# Mutating an antibody against a WGR domain-containing protein

A surface rich in charged side chains poses a chemical problem: water already solvates it well, so a binder must compensate for the water it displaces. This site, on a WGR domain-containing protein from Nocardiopsaceae, is mostly helical and mixes acidic, basic and nonpolar residues. All structures and outcomes here are computed, not measured.

Target sequence: MDDGEDDDRHEAAAHIEWQKQGVWLVLWGSYTRRFWAYARWPVPRGGAVVSGVDADALYAEMRRVEREHGFLRWRHGSG

Starting antibody Fv: VH: QITLKESGPTLVKPTQTLTLTCTVSGFSLKFNGVNWIRQPPGKALEWLGVIGILNYKRYNAAFMSRLTITKDNSKNQVVLTMNNMDPVDTATYYCARRAYGYMPNVIDYWGQGTLVTVSS VL: DIQMTQSPSSLSASVGDRVTITCKASQDIDDELAWYQQKPGKAPKLLIYDATNRETGVPDRFSGSGYGTDFTFTISSLQPEDIATYFCQQYYSYPYTFGQGTKLEIK

Co-folded model of the target and the binder:
């Protein structure tokens, strides 16, 4: 049983969500063994879900979606 | 408040192994990464590699056959090991923070650097 | 590997002058480019990230622009404390690579 490893991954997911200022919901999928991120900002086509086998892969996917769908333009316009 | 400090300076003979320790303060290695970068005298900076959260690692292919980066989160230490040193590896070596956050690939804080001299 | 070519390699200017340094990437890096200042004997300091965003605490006289392959760093009114080497860095893809630097001196 790798409960300690899952605990570390759940904690990392929470920290990634905090570092992204809550604009993504971030979870560790214990069954899938992947990080998952669900966009809370207005992504065209009604949202986005991305995943990665590790934290850096997840960050890369979130950044790809943010760049492709105008996240920075949305954030600058709202602020 | 955020600091990184490389051990040294270090004199190493050709073929020997270099070991550098980066001690960090003001942030957690559990949630942040550390890059290693070097600058040979009079030349551009060269990125060596990064260690991130959950022991994610990436090495520059030019060095990866002889490069190892490890860390101990509880000791706030990141360790660079480079085998088979050569005089061309003489450089100032830096550790630098990879912040995870809004734009997670940015290097935002650097250590002061340590001189590594490889000479007979 | 993405090559970063910086120009000029050195520059002399007077206090109050507008200073411009350019950085060209060998391939498209979107805006994933940072500018650093390194004073003699000191650690590098991040000034600009994502090509145009000023890091917290960096004076307004420092700015960056560009997208794709051509990037510009500007000091709008040079101050005596700005003597340093400035360099760009791409973080679009591994390995991260740096410009060779521009040494800035006061006339």
């Amino acid at each position: 049983m790798d409960d300690g490893e899952d605990d570390d991954r759940h904690e990392a997911a929470a920290h990634i969500e905090w570092q992204k200022q809550g604009v993504w919901l971030v979870l560790w999928g214990s069954y899938t063994r992947r990080f998952w991120a669900y966009a809370r900002w207005p992504v065209p086509r009604g949202g986005a879900v991305v995943s990665g086998v590790d934290a850096d892969a997840l960050y890369a996917e979130m950044r790809r979606v943010e760049r492709e769908h105008g996240f920075l333009r949305w954030r600058h316009g709202s602020g | 408040q955020i600091t990184l400090k490389e051990s040294g300076p270090t004199l190493v003979k050709p073929t020997q192994t270099l070991t550098l320790t980066c001690t960090v303060s003001g942030f957690s290695l559990k949630f942040n990464g550390v890059n290693w970068i070097r600058q040979p005298p009079g030349k551009a900076l060269e990125w060596l590699g990064v260690i991130g959260i959950l022991n994610y690692k990436r090495y520059n292919a030019a060095f990866m056959s002889r490069l190892t980066i490890t860390k101990d989160n509880s000791k706030n230490q990141v360790v660079l090991t480079m085998n088979n040193m050569d005089p061309v590896d003489t450089a100032t070596y830096y550790c630098a923070r990879r912040a995870y956050g809004y734009m997670p690939n940015v290097i935002d804080y650097w250590g002061q650097g340590t001189l590594v001299t490889v000479s007979s | 590997d993405i090559q970063m070519t910086q120009s000029p390699s050195s520059l002399s200017a007077s206090v109050g002058d507008r200073v411009t340094i350019t950085c060209k990437a060998s391939q498209d890096i979107d805006d994933e480019l940072a500018w650093y200042q390194q004073k003699p004997g000191k650690a590098p300091k991040l000034l600009i990230y994502d090509a145009t965003n000023r890091e917290t605490g960096v004076p307004d006289r420092f700015s960056g622009s560009g997208y794709g392959t051509d990037f510009t760093f500007t000091i709008s009114s040079l101050q005596p404390e700005d003597i340093a080497t400035y360099f760009c860095q791409q973080y679009y893809s591994y390995p991260y690579t740096f410009g060779q630097g521009t040494k800035l001196e006061i006339k």

The prefixes H: and L: mark the antibody's heavy and light chains, and unprefixed residues belong to the target. Numbering is sequential along each chain. Each variant is made from, and compared with, the best design so far.

## P to R at position H:104

Q: What does arginine do in place of this CDR-H3 proline?

A: Predicted binding is about unchanged. H:P104 rests against Y59, whereas arginine finds no lasting partner. A new hydrogen bond from L:Y94 to D56 may offset the loss. Proline stays.

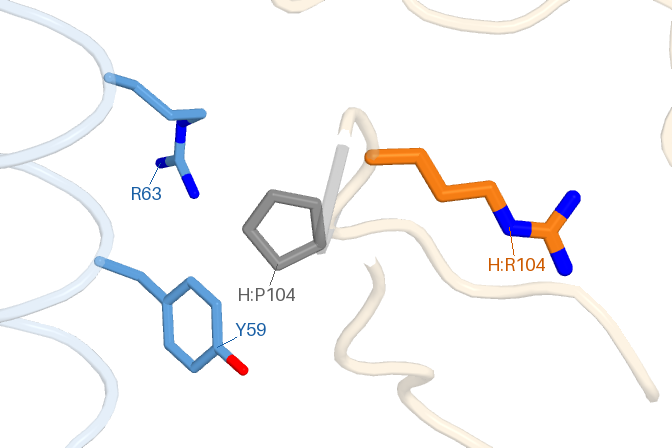
P to R at position H:104 near Y59 and R63, with the old side chain gray, the new one orange and target residues blue. These views use one predicted model apiece and draw its polar contacts as dashes; only those that persist from model to model count as bonds in the text.

## L to W at position H:54

Q: How does tryptophan compare with leucine in CDR-H2?

A: Predicted affinity falls. H:L54 nestles against D8, R9 and F35. Tryptophan may be too bulky for that space, though the variant cannot be placed reliably.

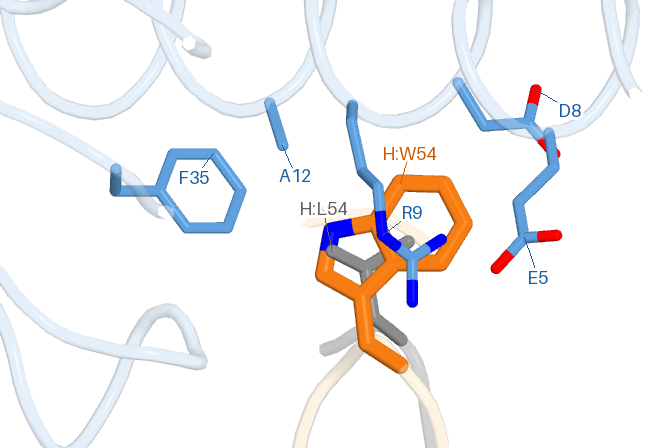
L to W at position H:54, overlaid on the earlier pose near D8, R9 and F35.

## Y to T at position H:102

Q: What if this CDR-H3 tyrosine becomes threonine?

A: The modelled interaction gets weaker. The tyrosine ring meets F71, which threonine is probably too short to reach. The variant's own pose is uncertain.

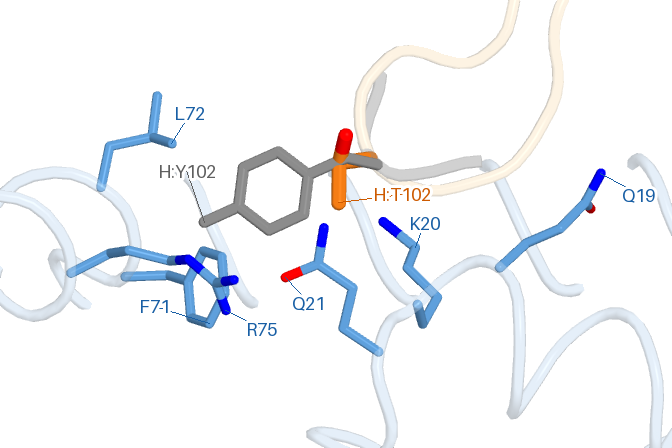
Y to T at position H:102, overlaid on the earlier pose near K20, F71 and R75.

## Y to E at position H:100

Q: And glutamate for a nearby tyrosine?

A: Predicted binding is reduced. H:Y100 lies against D56 and Y59, hydrogen-bonds to D56 and makes a backbone hydrogen bond with Q19. No dependable pose emerges for the variant, but glutamate removes the ring and could repel D56.

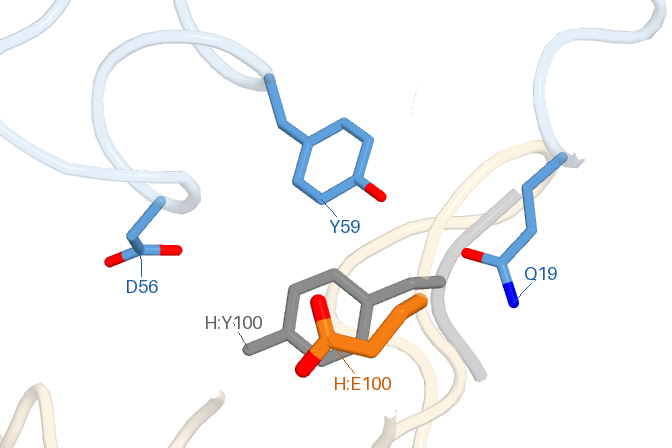
Y to E at position H:100, with Q19, D56 and Y59.

## K to Y at position H:30

Q: What follows when a CDR-H1 lysine becomes tyrosine?

A: Predicted affinity drops. H:K30 forms a salt bridge with E11 that neutral tyrosine cannot reproduce. That is a plausible cause, although the new geometry is unresolved.

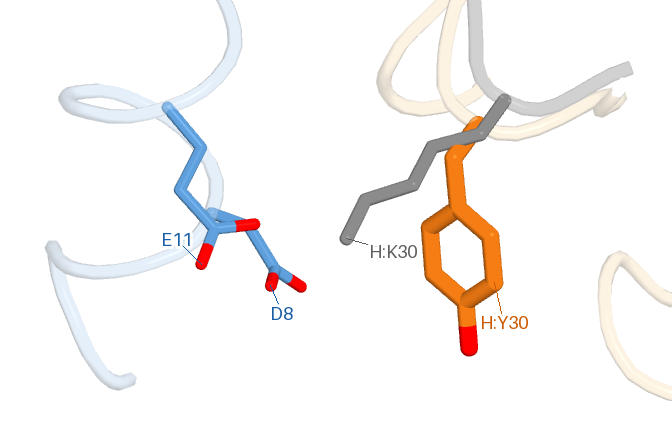
K to Y at position H:30, with D8 and E11.

## Y to H at position H:56

Q: Does histidine behave differently from tyrosine in CDR-H2?

A: The modelled interaction is about as strong as before. Tyrosine touches D54 and D56, and histidine only D54, suggesting that this packing against D56 adds little. The mutation is not kept.

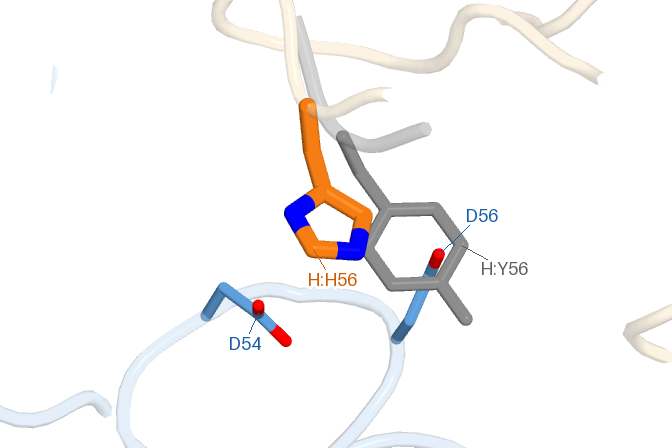
Y to H at position H:56, with D54 and D56.

## F to Q at position H:31

Q: How does polar glutamine fare in place of this CDR-H1 phenylalanine?

A: It reduces predicted binding. H:F31 lies against E11 and H15, and a flexible amide may cover that helical surface less well than a flat ring. Where the variant sits is unclear.

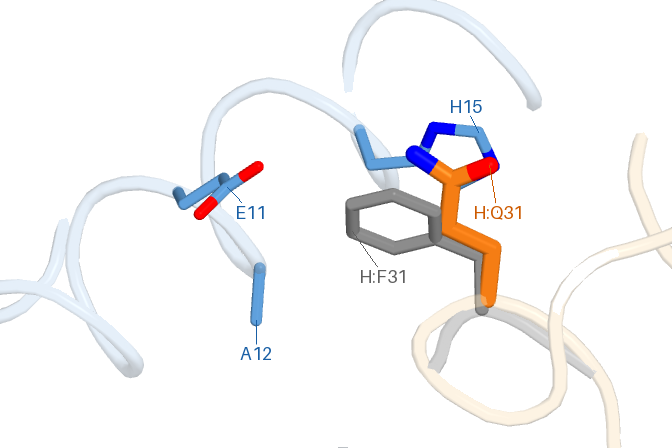
F to Q at position H:31, overlaid on the earlier pose near E11, A12 and H15.

## D to Y at position L:30

Q: What about tyrosine for aspartate in CDR-L1?

A: Predicted affinity holds roughly level. Aspartate only grazes R67, while tyrosine settles against it. Elsewhere, L:Y94 gains a hydrogen bond to D56 and H:Y100 loses its packing there. These changes may cancel, and aspartate stays.

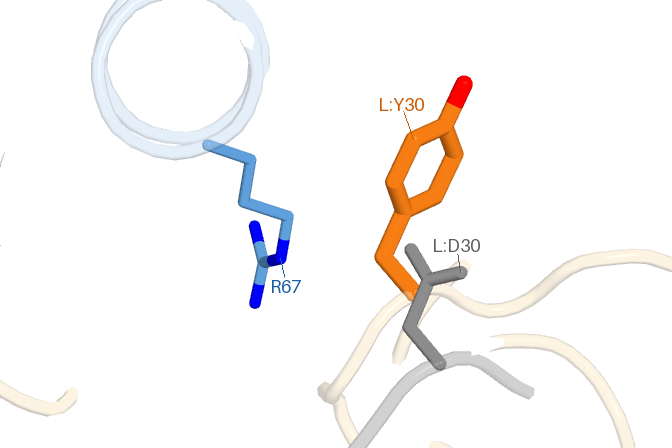
D to Y at position L:30, with R67.

## Y to N at position H:56

Q: What happens with asparagine at this CDR-H2 position?

A: Predicted binding is improved. Like histidine, asparagine keeps the packing against D54 and gives up that against D56. The salt bridge from L:E32 to R67 also disappears, so the contacts do not explain the gain. This variant becomes the best design so far.

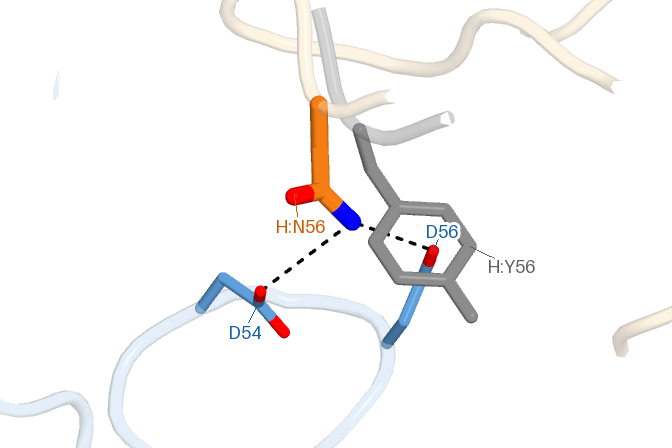
Y to N at position H:56, with D54 and D56.

## R to Q at position H:98

Q: What is the effect of exchanging this CDR-H3 arginine for glutamine?

A: The modelled interaction weakens. H:R98 pairs its charge with D56, while glutamine makes no persistent contact. L:E32 gains packing and a salt bridge with R67, apparently too little to compensate.

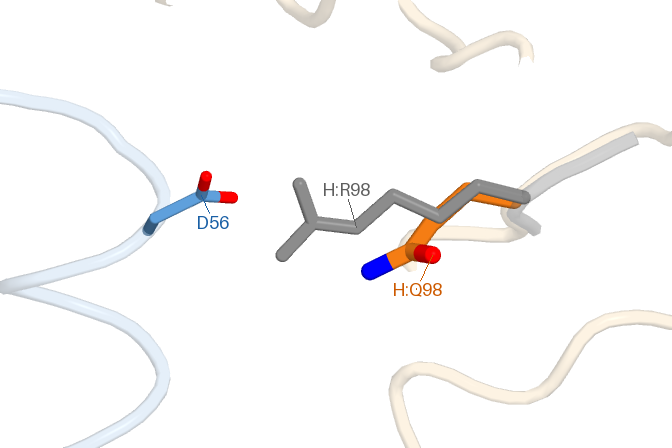
R to Q at position H:98, with D56.

## I to F at position H:53

Q: How does phenylalanine compare with isoleucine in CDR-H2?

A: Predicted affinity falls. H:I53 sits against little A55, where the close approach may leave no room for a ring. Without a trustworthy pose, that explanation is tentative.

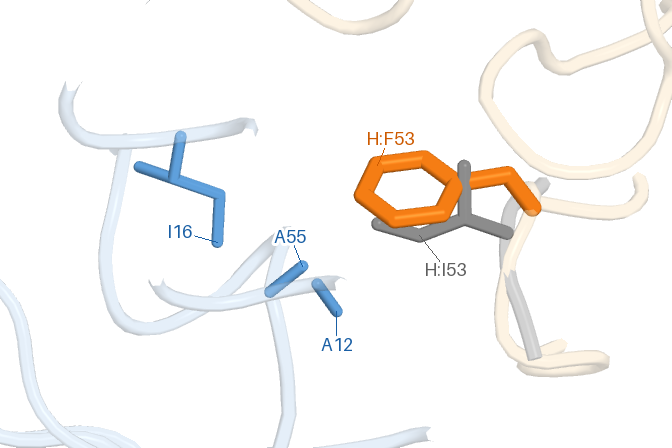
I to F at position H:53, with A12, I16 and A55.

## N to F at position H:105

Q: And phenylalanine for asparagine in CDR-H3?

A: Predicted affinity rises. Asparagine has no consistent partner, whereas the ring lies along D56, Y59, A60 and R63. It probably buries nonpolar surface across neighbouring helical turns, where even charged residues offer hydrocarbon stems. H:F105 is carried forward with H:N56.

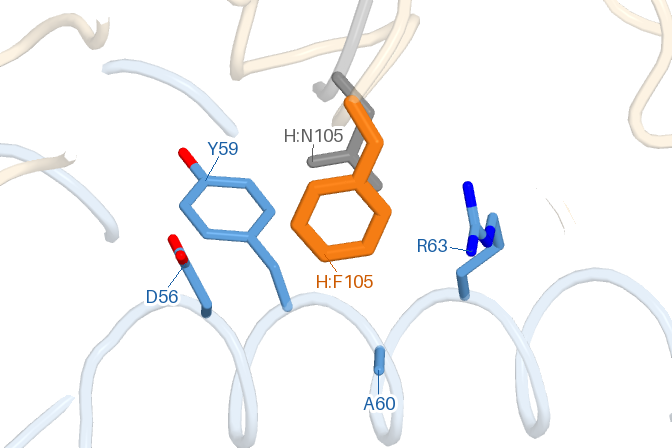
N to F at position H:105, with D56, Y59, A60 and R63.

## N to K at position H:56

Q: What does lysine's positive charge do here?

A: Predicted binding is essentially unchanged. In the best design so far, H:N56 now hydrogen-bonds to D54 and D56. Lysine instead packs against D54 and forms a salt bridge with it, seemingly an even trade. Asparagine stays.

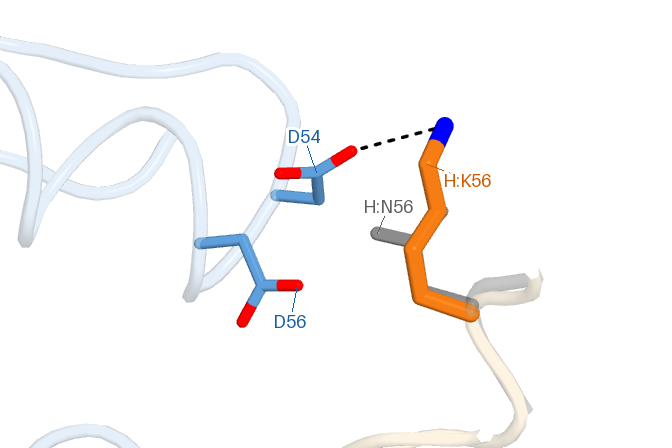
N to K at position H:56, with D54 and D56.

## P to D at position H:104

Q: What if the CDR-H3 proline becomes aspartate?

A: The modelled interaction gets weaker. Contact with Y59 persists, and a salt bridge to R63 replaces a backbone hydrogen bond to it. Since arginine was tolerated in an earlier design, the cost may lie in stripping water from the carboxylate more than in losing proline's rigidity.

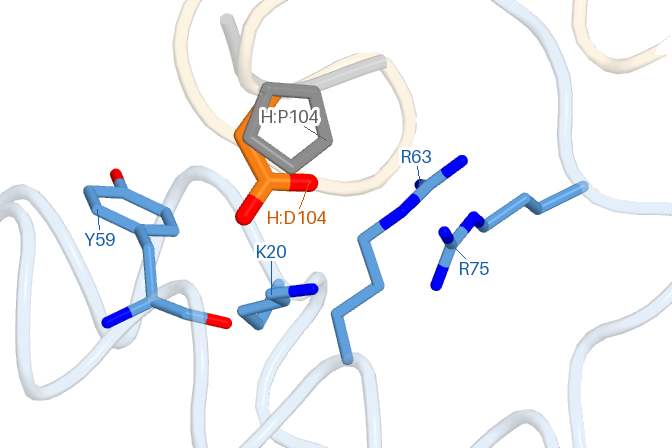
P to D at position H:104, with K20, Y59, R63 and R75.

## L to E at position H:54

Q: How does glutamate fare in place of the CDR-H2 leucine?

A: Predicted affinity falls sharply. Glutamate forms a salt bridge with R9 and a hydrogen bond to the A55 backbone, and H:Y102 gains contact with R75. However, leucine's packing against D8 and F35 is lost, and the new acid lies close to D54. Lost packing and charge repulsion probably outweigh the additions.

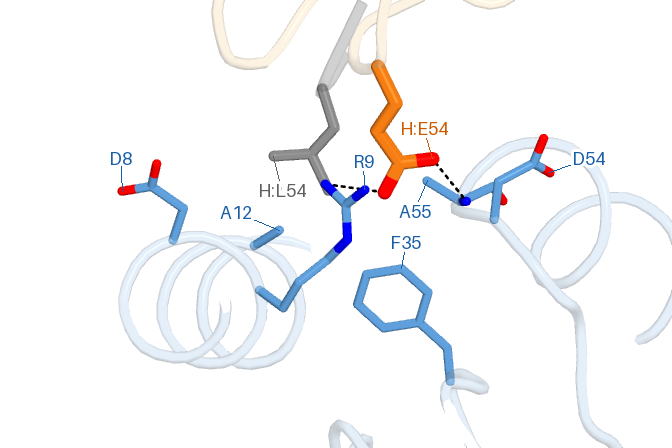
L to E at position H:54, with D8, R9, F35, D54 and A55.

## L to H at position H:54

Q: And histidine at the same position?

A: Predicted binding is greatly reduced. Histidine retains R9 and F35, exchanges D8 for D54 and A55, and hydrogen-bonds to the A55 backbone. Meanwhile, H:R58 gains a salt bridge with D54 and H:Y100 stops packing against D56. Together with tryptophan and glutamate, this suggests a spot suited to leucine's size and nonpolar character.

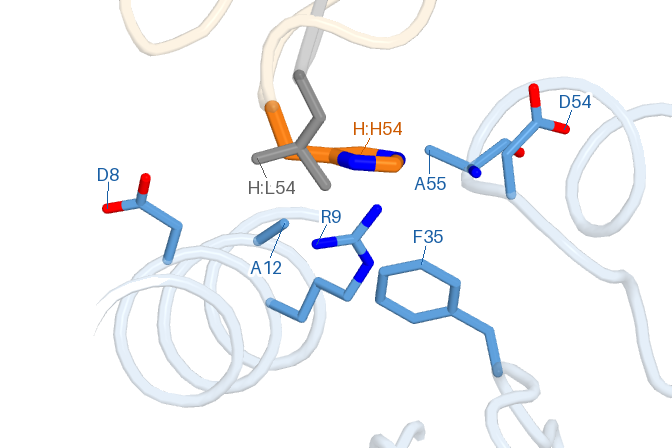
L to H at position H:54, with D8, R9, F35, D54 and A55.

## Y to F at position H:102

Q: What comes of removing this CDR-H3 tyrosine's hydroxyl?

A: The modelled interaction gets stronger. In the best design so far, H:Y102 no longer holds a stable contact, whereas phenylalanine settles among K20, Q21, V23, F71 and R75. H:F31 also gains a backbone hydrogen bond to Q19. Given the threonine result, the site seems to favor a ring with no hydroxyl to bury. The mutation is kept.

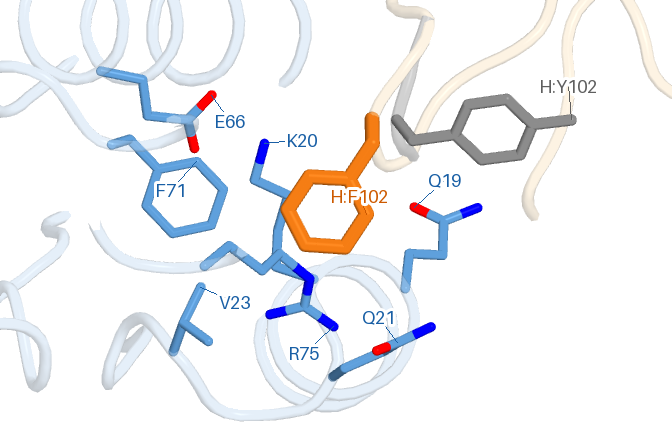
Y to F at position H:102, with K20, Q21, V23, F71 and R75.

## The resulting design

The best design overall combines Y to N at position H:56, N to F at position H:105 and Y to F at position H:102. Its predicted binding is far better than that of the starting design, and its interface is modelled with moderate confidence.

Final sequences: VH: QITLKESGPTLVKPTQTLTLTCTVSGFSLKFNGVNWIRQPPGKALEWLGVIGILNNKRYNAAFMSRLTITKDNSKNQVVLTMNNMDPVDTATYYCARRAYGFMPFVIDYWGQGTLVTVSS VL: DIQMTQSPSSLSASVGDRVTITCKASQDIDDELAWYQQKPGKAPKLLIYDATNRETGVPDRFSGSGYGTDFTFTISSLQPEDIATYFCQQYYSYPYTFGQGTKLEIK

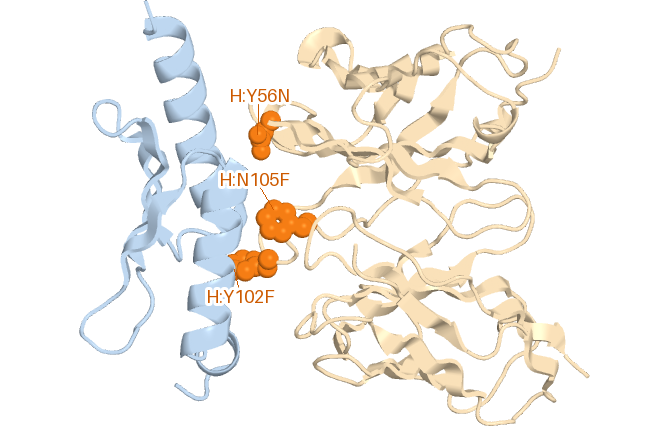
The final complex, with the target pale blue, the antibody pale orange and side chains that differ from the start as orange spheres.

## What this target wants from a binder

The predictions favor nonpolar packing from the heavy chain, supported by complementary charges. Phenylalanine suits H:102, beside V23 and F71, and H:105, along Y59 and A60. The rings of H:F31 and H:Y100 and the aliphatic side chains of H:I53 and H:L54 are preferred to every replacement tried.

Among polar positions, the predictions favor positive charges at H:30 and H:98, facing E11 and D56, and asparagine or lysine at H:56, beside D54. The acidic L:D31, L:E32 and L:D50 meet the basic patch of R63 and R67, although no variant tests them.

The models argue against polar residues at H:54 above all, and also against bulky rings at H:53 or H:54, acids at H:100 or H:104, and removing the ring at H:31 or H:102. A new salt bridge alone is no assurance of higher predicted affinity.